# Mutations in a nanobody directed at a DUF4351 domain-containing protein

Target, a DUF4351 domain-containing protein from unclassified Alkalinema: MKKPTFASQEAWTQAEILMQPVFIRLIDNLRKSLETSDWKGDYRETLVWADEVSEADKSRFDLLQQELKATRSVDRILELEDVLAELPTPEVIYELHLSHGDQVVIWDLWDLCYRICFREVDAVDRATNPSPGSTDASDRVNNTLVEVDTTLLEESEVDWITLDEKTKRILQEMFAQLPSVP

Starting nanobody, numbered sequentially along its chain: DVQLVESGGGLVQPGGSLRLSCAASGRLARNRIDGWFRQAPGKAREFVVAINEGNPYRDAVSLEGRFTISRDNAKNTVYLQINSLRPEDTAVYYCASLLGGDILTLFEEDSYDYWGQGTLVTVSS

Here is the predicted structure of the unmutated complex.
Amino acid sequence: MKKPTFASQEAWTQAEILMQPVFIRLIDNLRKSLETSDWKGDYRETLVWADEVSEADKSRFDLLQQELKATRSVDRILELEDVLAELPTPEVIYELHLSHGDQVVIWDLWDLCYRICFREVDAVDRATNPSPGSTDASDRVNNTLVEVDTTLLEESEVDWITLDEKTKRILQEMFAQLPSVP
Amino acid sequence: DVQLVESGGGLVQPGGSLRLSCAASGRLARNRIDGWFRQAPGKAREFVVAINEGNPYRDAVSLEGRFTISRDNAKNTVYLQINSLRPEDTAVYYCASLLGGDILTLFEEDSYDYWGQGTLVTVSS
Repeated sequence: MKKPTFASQEAWTQAEILMQPVFIRLIDNLRKSLETSDWKGDYRETLVWADEVSEADKSRFDLLQQELKATRSVDRILELEDVLAELPTPEVIYELHLSHGDQVVIWDLWDLCYRICFREVDAVDRATNPSPGSTDASDRVNNTLVEVDTTLLEESEVDWITLDEKTKRILQEMFAQLPSVP
Repeated sequence: DVQLVESGGGLVQPGGSLRLSCAASGRLARNRIDGWFRQAPGKAREFVVAINEGNPYRDAVSLEGRFTISRDNAKNTVYLQINSLRPEDTAVYYCASLLGGDILTLFEEDSYDYWGQGTLVTVSS
């Protein structure tokens, strides 16, 4: 998953403020939606390494992560976190694997986060109402321009109620599009 | 071995406030999630709020801003401020700690490594 590129520092700051809150509201609303759905969900993580990372570093990271997950010793946890901070860090892809009978649908959680965090801008509005502090704030994908959804913010703070409402709406749409199972 | 002890519960009038405390008797990991859950009579335990390095996490119960979590690392204590109390807030409140800070499991009570014994909050009807 490629991170958006923004032209202004303000747009970058807004995106950074939103991404963790968006992820949290997404996770909470996903688990609630799954409680009432016929679909079963399973979260999976996939590590993506930069090409220059050695196999030795990858193997050491994996072993340390396995120990970190297994240990309950706080002293050992603190040691492992310090050592892991010195190693190359992979990107993590988070997927929700939805299953119902023989059907499987896979959702990329970062794609969902971006769908919540950003909004598409009407081409007519883009041509006539450029934002002075947010020009070209989003990556382009196939002539679709996106920008940070500033309705989720109130003076650089997250509007948690508005964020939660948008997250629920997007998830309702996503679940409604799932295949029917006979 | 870590022990979490809640305090500050009690009987409160509707519209009142309480501040709950959760003191840890031992060292906790720096990269952890501290949270509050509650269990009303006859109901399953539910997530209320959590904090990780000063970033509060919230669900629908806390979205109105009535619940505020904070952490004092010097005192090894986590606080829950509850304002504008309602009769439906009556519950046993539990603090919990999730070592390693895994956001994907933040709302899942079974993922939390340490739990307090609970403190009762009763809001008169």

All structures and binding outcomes here come from prediction, and none has been measured.

## CDR3 and the target surface around F23

The nanobody mutation L104E, in CDR3, is predicted to diminish binding sharply. The original leucine sits among target residues F23, I27, Y43, E45 and Y94, whereas the mutant cannot be placed reliably on the target. This largely hydrophobic site already holds a negative charge and probably cannot bury another. The starting sequence remains the working design.

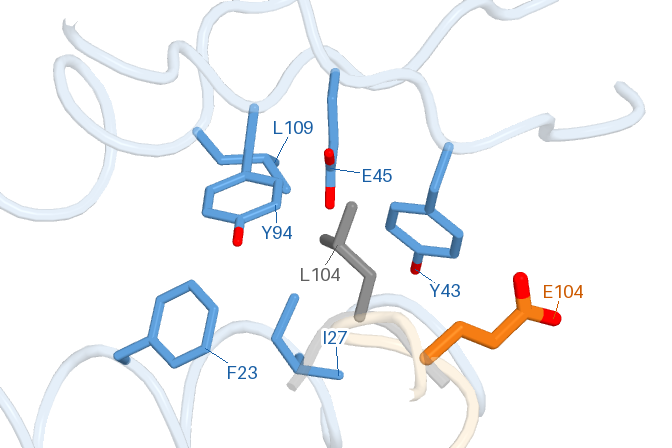
L104E beside target F23, I27, Y43, E45, Y94 and L109, with the old side chain in gray, the new one in orange and target residues in blue. These views use one predicted model apiece and draw its polar contacts as dashes; the text goes by what most predictions agree on, which may be fewer bonds.

With N31E, R58T, D59E and L104S together, the modelled interface deteriorates severely, and the mutant is dropped. S104 only grazes target I27, and binder I103 and F107 both lose their packing against target I24. Binder T58 keeps a backbone hydrogen bond to target R25, while binder E31, E59 and D113 gain polar contacts with target E81, K32 and R72, respectively. These gains apparently cannot replace the hydrophobic packing, though no single mutation is isolated.

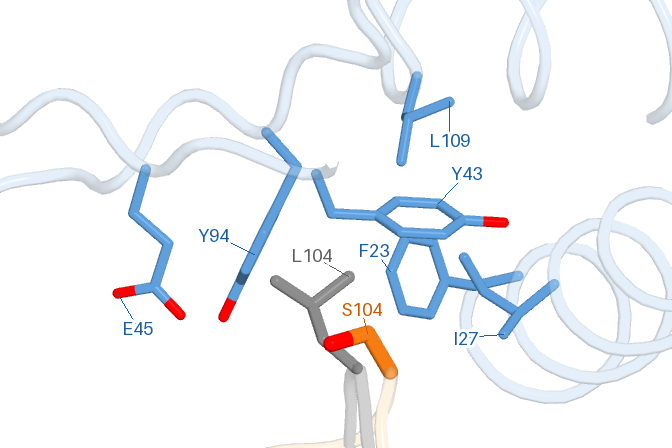
L104S with target F23, I27, Y43, E45, Y94 and L109.

The combination of R58P, G100V, G101P and E108Y is predicted to boost binding and becomes the working design. In CDR2, P58 trades the hydrogen bond to target R25 for packing against target W160. In CDR3, V100 meets target L68 and I77, and Y108 lies against target R31, where neither predecessor had a steady contact. Binder P101 has no steady partner but may stiffen the loop. Elsewhere, binder N31 gains a hydrogen bond to target E81, and binder Y57 loses its packing with target Q20. Added nonpolar contact plausibly explains the gain, which belongs to the four mutations as a group.

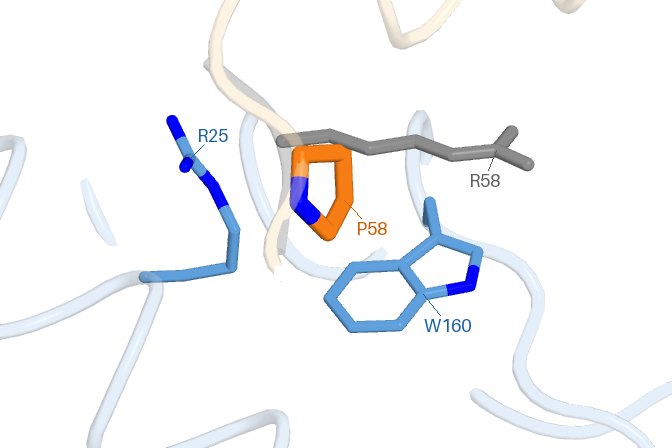
R58P with target R25 and W160.

A mutant carrying V100R, L104F, L106I and F107L is less likely to bind, by the model, and is not kept. Binder R100 adds hydrogen bonds to the target backbone at L68 and K69, F104 extends to target L109, and I106 settles against target I24. Binder L107, however, retains only target I27 and D28, giving up I24 and R31. Loss of the broad ring at 107 may outweigh the new contacts, or the larger residues at 100 and 104 may fit poorly.

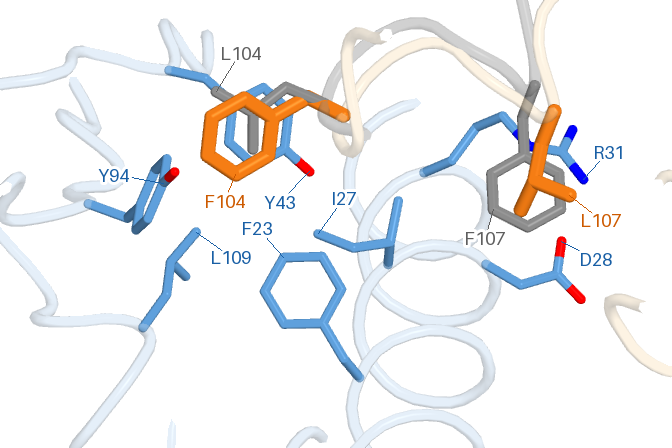
L104F and F107L with target F23, I27, D28, R31, Y43, Y94 and L109.

I103L leaves predicted binding essentially unchanged, so isoleucine stays. Leucine covers the same target residues, F23 and I24, and also reaches Q20. The site seems to accept either aliphatic shape.

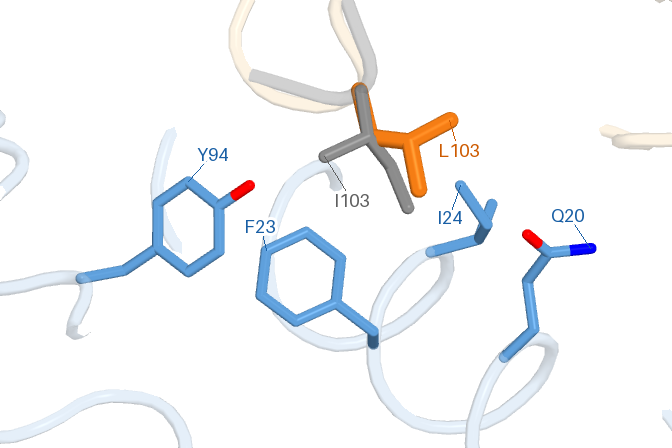
I103L with target Q20, F23, I24 and Y94.

## CDR1 and CDR2

Together, R27K, A29L, Y57H and V100L are predicted to diminish binding and are discarded. Binder K27 and L100 preserve their predecessors' contacts, and L29 presses on target V74, I77 and L78, which alanine only skims. Yet binder R30 loses target L78 and its salt bridge to D82, binder N31 loses its hydrogen bond to target E81, and H57 lacks the tyrosine's contact with target I24. Bulk at position 29 may displace its CDR1 neighbors, although the loss at 57 could also contribute.

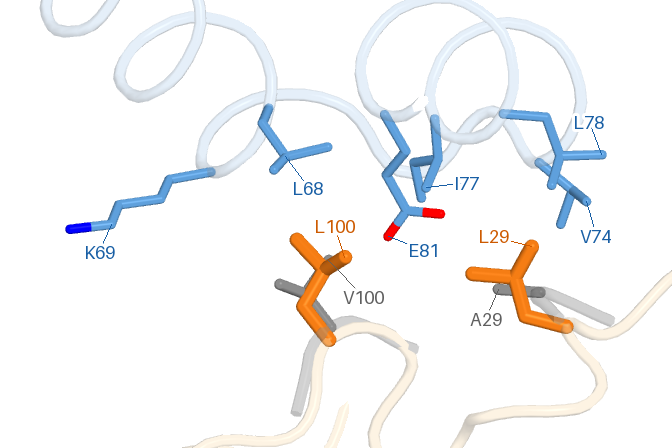
V100L and A29L with target L68, K69, V74, I77, L78 and E81.

The E53G mutant is about as likely to bind as the working design, by the model, and is not adopted. Neither residue at this CDR2 position contacts the target steadily, which probably explains the indifference.

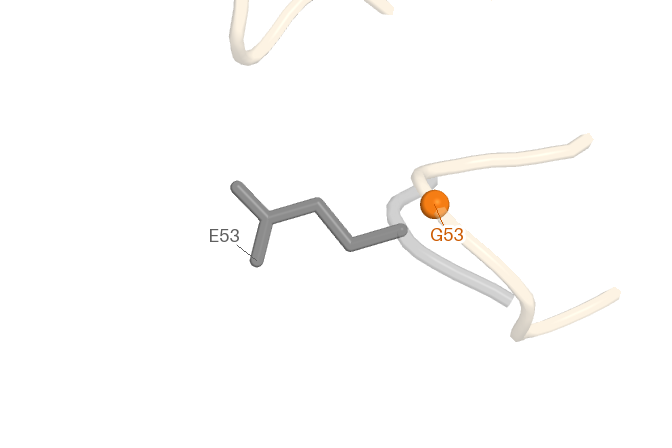
E53G, with no target residue near enough to be drawn.

With R27G, the modelled interface neither improves nor deteriorates, and arginine is retained. Glycine gives up the salt bridge to target D75 and most of the contact with V74, while binder Y114 gains a hydrogen bond to the backbone of target R72. The bridge appears dispensable, as charge pairs that compete with water often are.

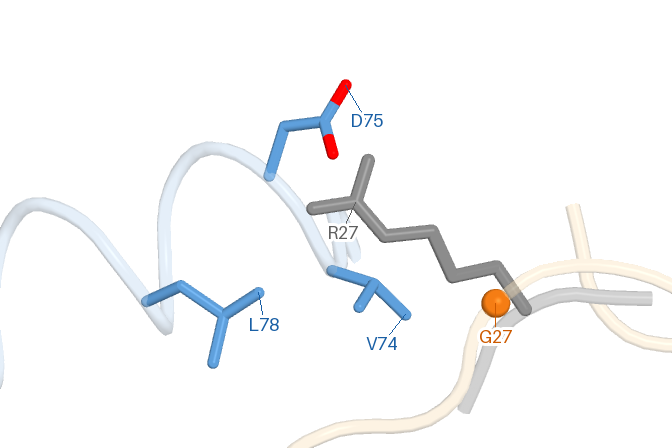
R27G with target V74, D75 and L78.

P58N makes no appreciable difference to predicted binding, and the working design keeps proline. Asparagine exchanges packing against target W160 for a backbone hydrogen bond to target R25, and binder D59 forms a salt bridge with target R31. The two arrangements seem to be of similar worth, suggesting that proline is not essential here.

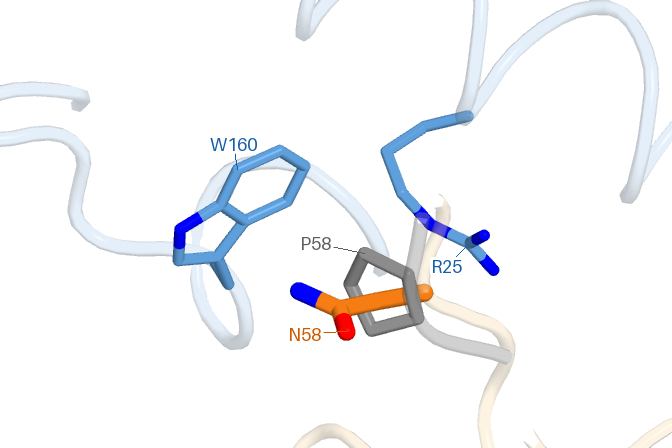
P58N with target R25 and W160.

Predicted binding holds level with N55D, which is not carried forward. The asparagine only brushes target Q20 and the aspartate has no steady partner, so little appears to be at stake.

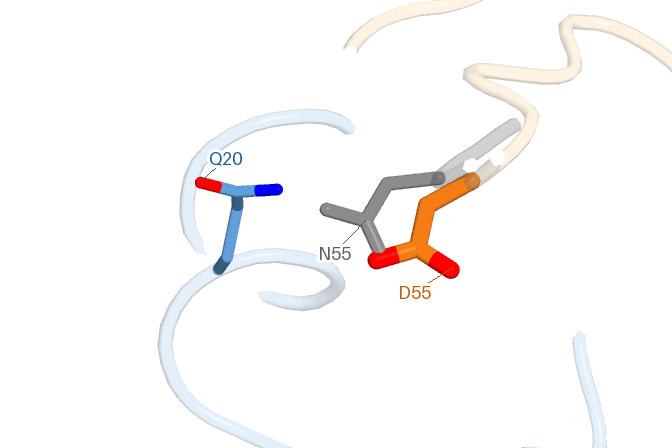
N55D with target Q20.

## CDR3 and CDR1 along the target helices

When A29M, P56Y, F107N and Y108I are combined, the modelled interface deteriorates, and the working design stands. Binder N107 offers a hydrogen bond to target R31 in place of the phenylalanine's packing across target I24, I27, D28 and R31. Binder I108 still meets that arginine, and Y56 reaches target W160. Binder M29 lies against target V74, I77 and L78, while binder R30 loses target L78 and D82, just as in the mutant containing A29L. Both the missing ring at 107 and crowding at 29 are plausible causes.

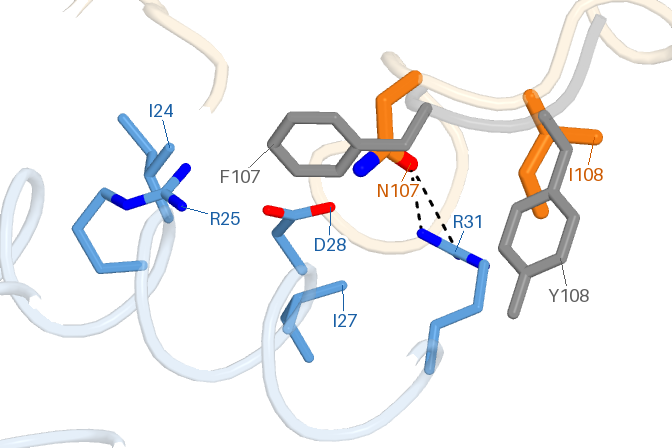
F107N and Y108I with target I24, R25, I27, D28 and R31.

By the model, a mutant with R27S, L28I, V100L and L104G is less likely to bind, and it is set aside. Binder S27 hydrogen-bonds to target D75, I28 remains peripheral, and L100 keeps target L68 and I77. The main change is at binder position 104, where glycine leaves only a faint contact with target Y43. Neighboring binder I103 takes up target I27, Y43 and Y94, which may partly compensate for the missing leucine.

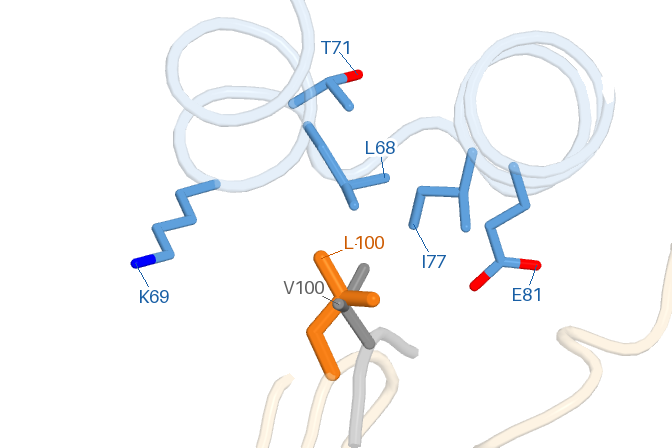
V100L with target L68, K69, T71, I77 and E81.

L98Q, in CDR3, is predicted to boost binding and joins the working design. Neither leucine nor glutamine touches the target steadily, so the contacts do not explain the gain. An indirect effect on loop conformation is possible.

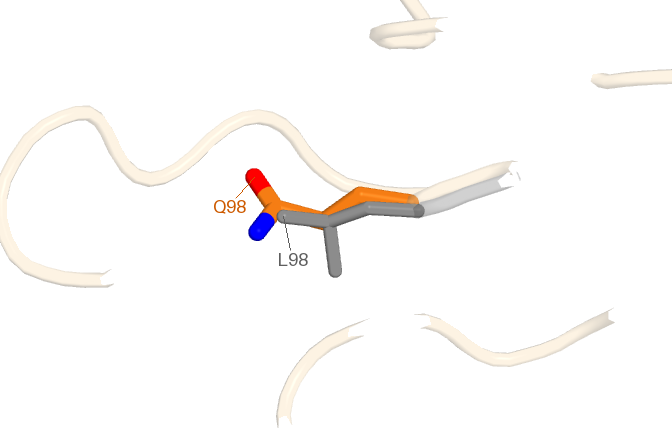
L98Q, with no target residue near enough to be drawn.

R30I, N31Y, L99D and Y108Q make the nanobody far less likely to bind, by the model, and are rejected. The pose shifts, with binder I30 lying along target T71 to V74 and I77, away from the arginine's partners L78 and D82. Binder Y31 keeps a hydrogen bond to target E81 but also occupies target L68 and I77, which binder V100 loses. Binder D99 replaces packing against target R72 and I77 with a salt bridge to R72, and Q108 leaves target R31. The new contacts seem a poor exchange for the old arrangement, though the mutations cannot be judged separately.

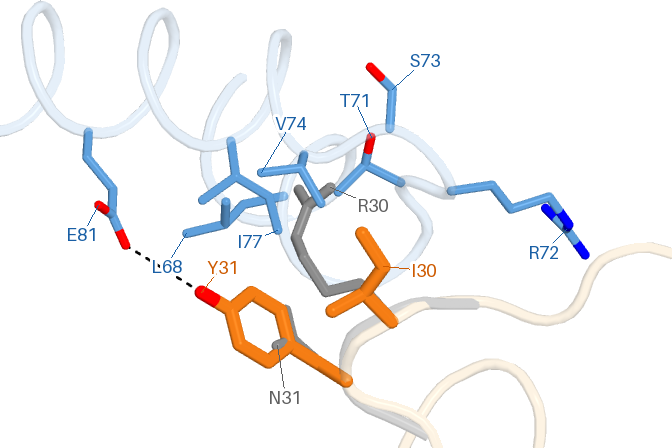
R30I and N31Y, with the old binder laid onto the new pose, beside target L68, T71, R72, S73, V74, I77 and E81.

## Contacts across the three loops

The set Y57F, P58R, V100G and I103L is predicted to diminish binding greatly and is not retained. Binder F57, R58 and L103 all keep their predecessors' packing partners. Binder G100, in contrast, loses target L68 and I77, and framework L63 parts from target R25. Since I103L alone was neutral, removal of the valine is the likeliest cause, although it is not tested by itself.

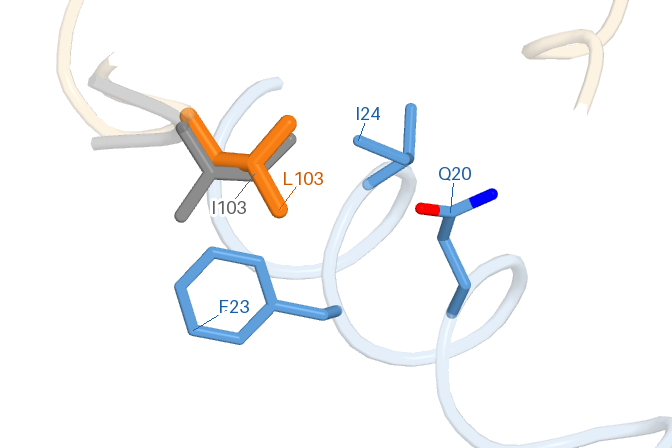
I103L with target Q20, F23 and I24.

With R27I, N31T, D102T and L106H, the modelled interface is about as good as before, and the working design is unchanged. Binder T102 removes a negative charge near target E45, H106 rests against target I24 and I27, and T31 keeps the hydrogen bond to target E81. On the other side, the salt bridge to target D75 disappears, binder I103 loses target I24, and binder D59 approaches the like charge of target D28. These effects may cancel, or each may be small.

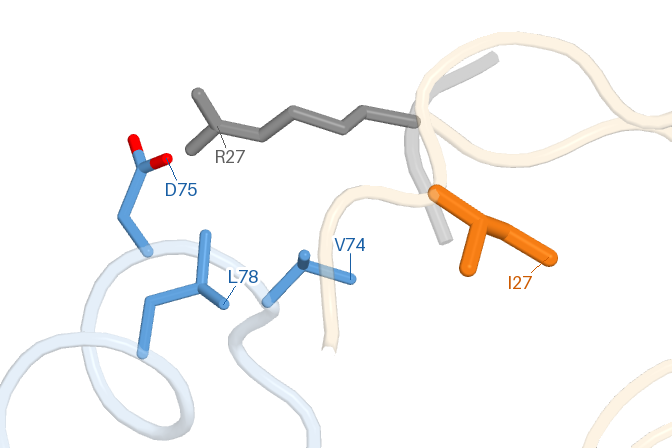
R27I with target V74, D75 and L78.

## What the target wants from a binder

The best design carries R58P, L98Q, G100V, G101P and E108Y. Its interface is modelled with confidence, and it is predicted to be far more likely to bind than the starting nanobody.

Its sequence is: DVQLVESGGGLVQPGGSLRLSCAASGRLARNRIDGWFRQAPGKAREFVVAINEGNPYPDAVSLEGRFTISRDNAKNTVYLQINSLRPEDTAVYYCASQLVPDILTLFYEDSYDYWGQGTLVTVSS

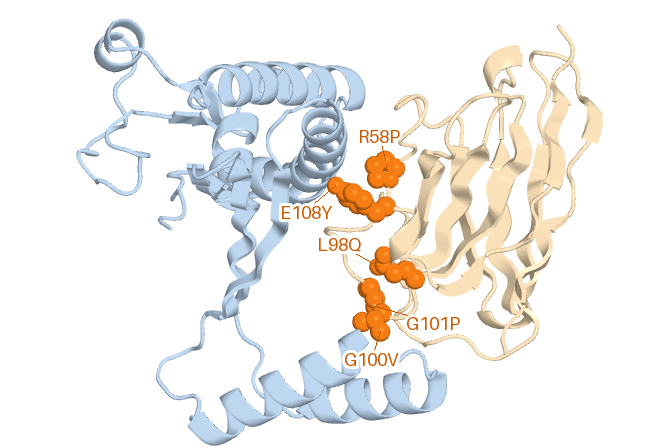
The whole final complex, with the target in pale blue, the binder in pale orange and side chains that differ from the start as orange spheres.

The predictions favor a hydrophobic CDR3 that covers two target surfaces. On the first, binder position 104 is best served by leucine against target F23, Y43, E45 and Y94, with isoleucine or leucine at 103 and phenylalanine at 107 spanning target I24 to R31. On the second, binder L99 and V100 cover target L68, R72 and I77. Every mutant that replaces L99, V100, L104 or F107 fares worse, although only L104E isolates one of these positions. Glutamine is favored over leucine at binder position 98, for reasons the contacts do not reveal.

Around this core, the favored designs keep binder R30 paired with target D82, a hydrogen-bonding residue at 31 facing target E81, and binder Y108 against target R31. Binder positions 27, 53, 55 and 58 each tolerate the single mutation tried. The predictions argue against a negative charge or a very small residue at 104, glycine at 100, loss of the ring at 107 and, more tentatively, bulk at 29. In these mutants, new hydrogen bonds and salt bridges do not restore predicted binding once the central hydrophobic packing is lost.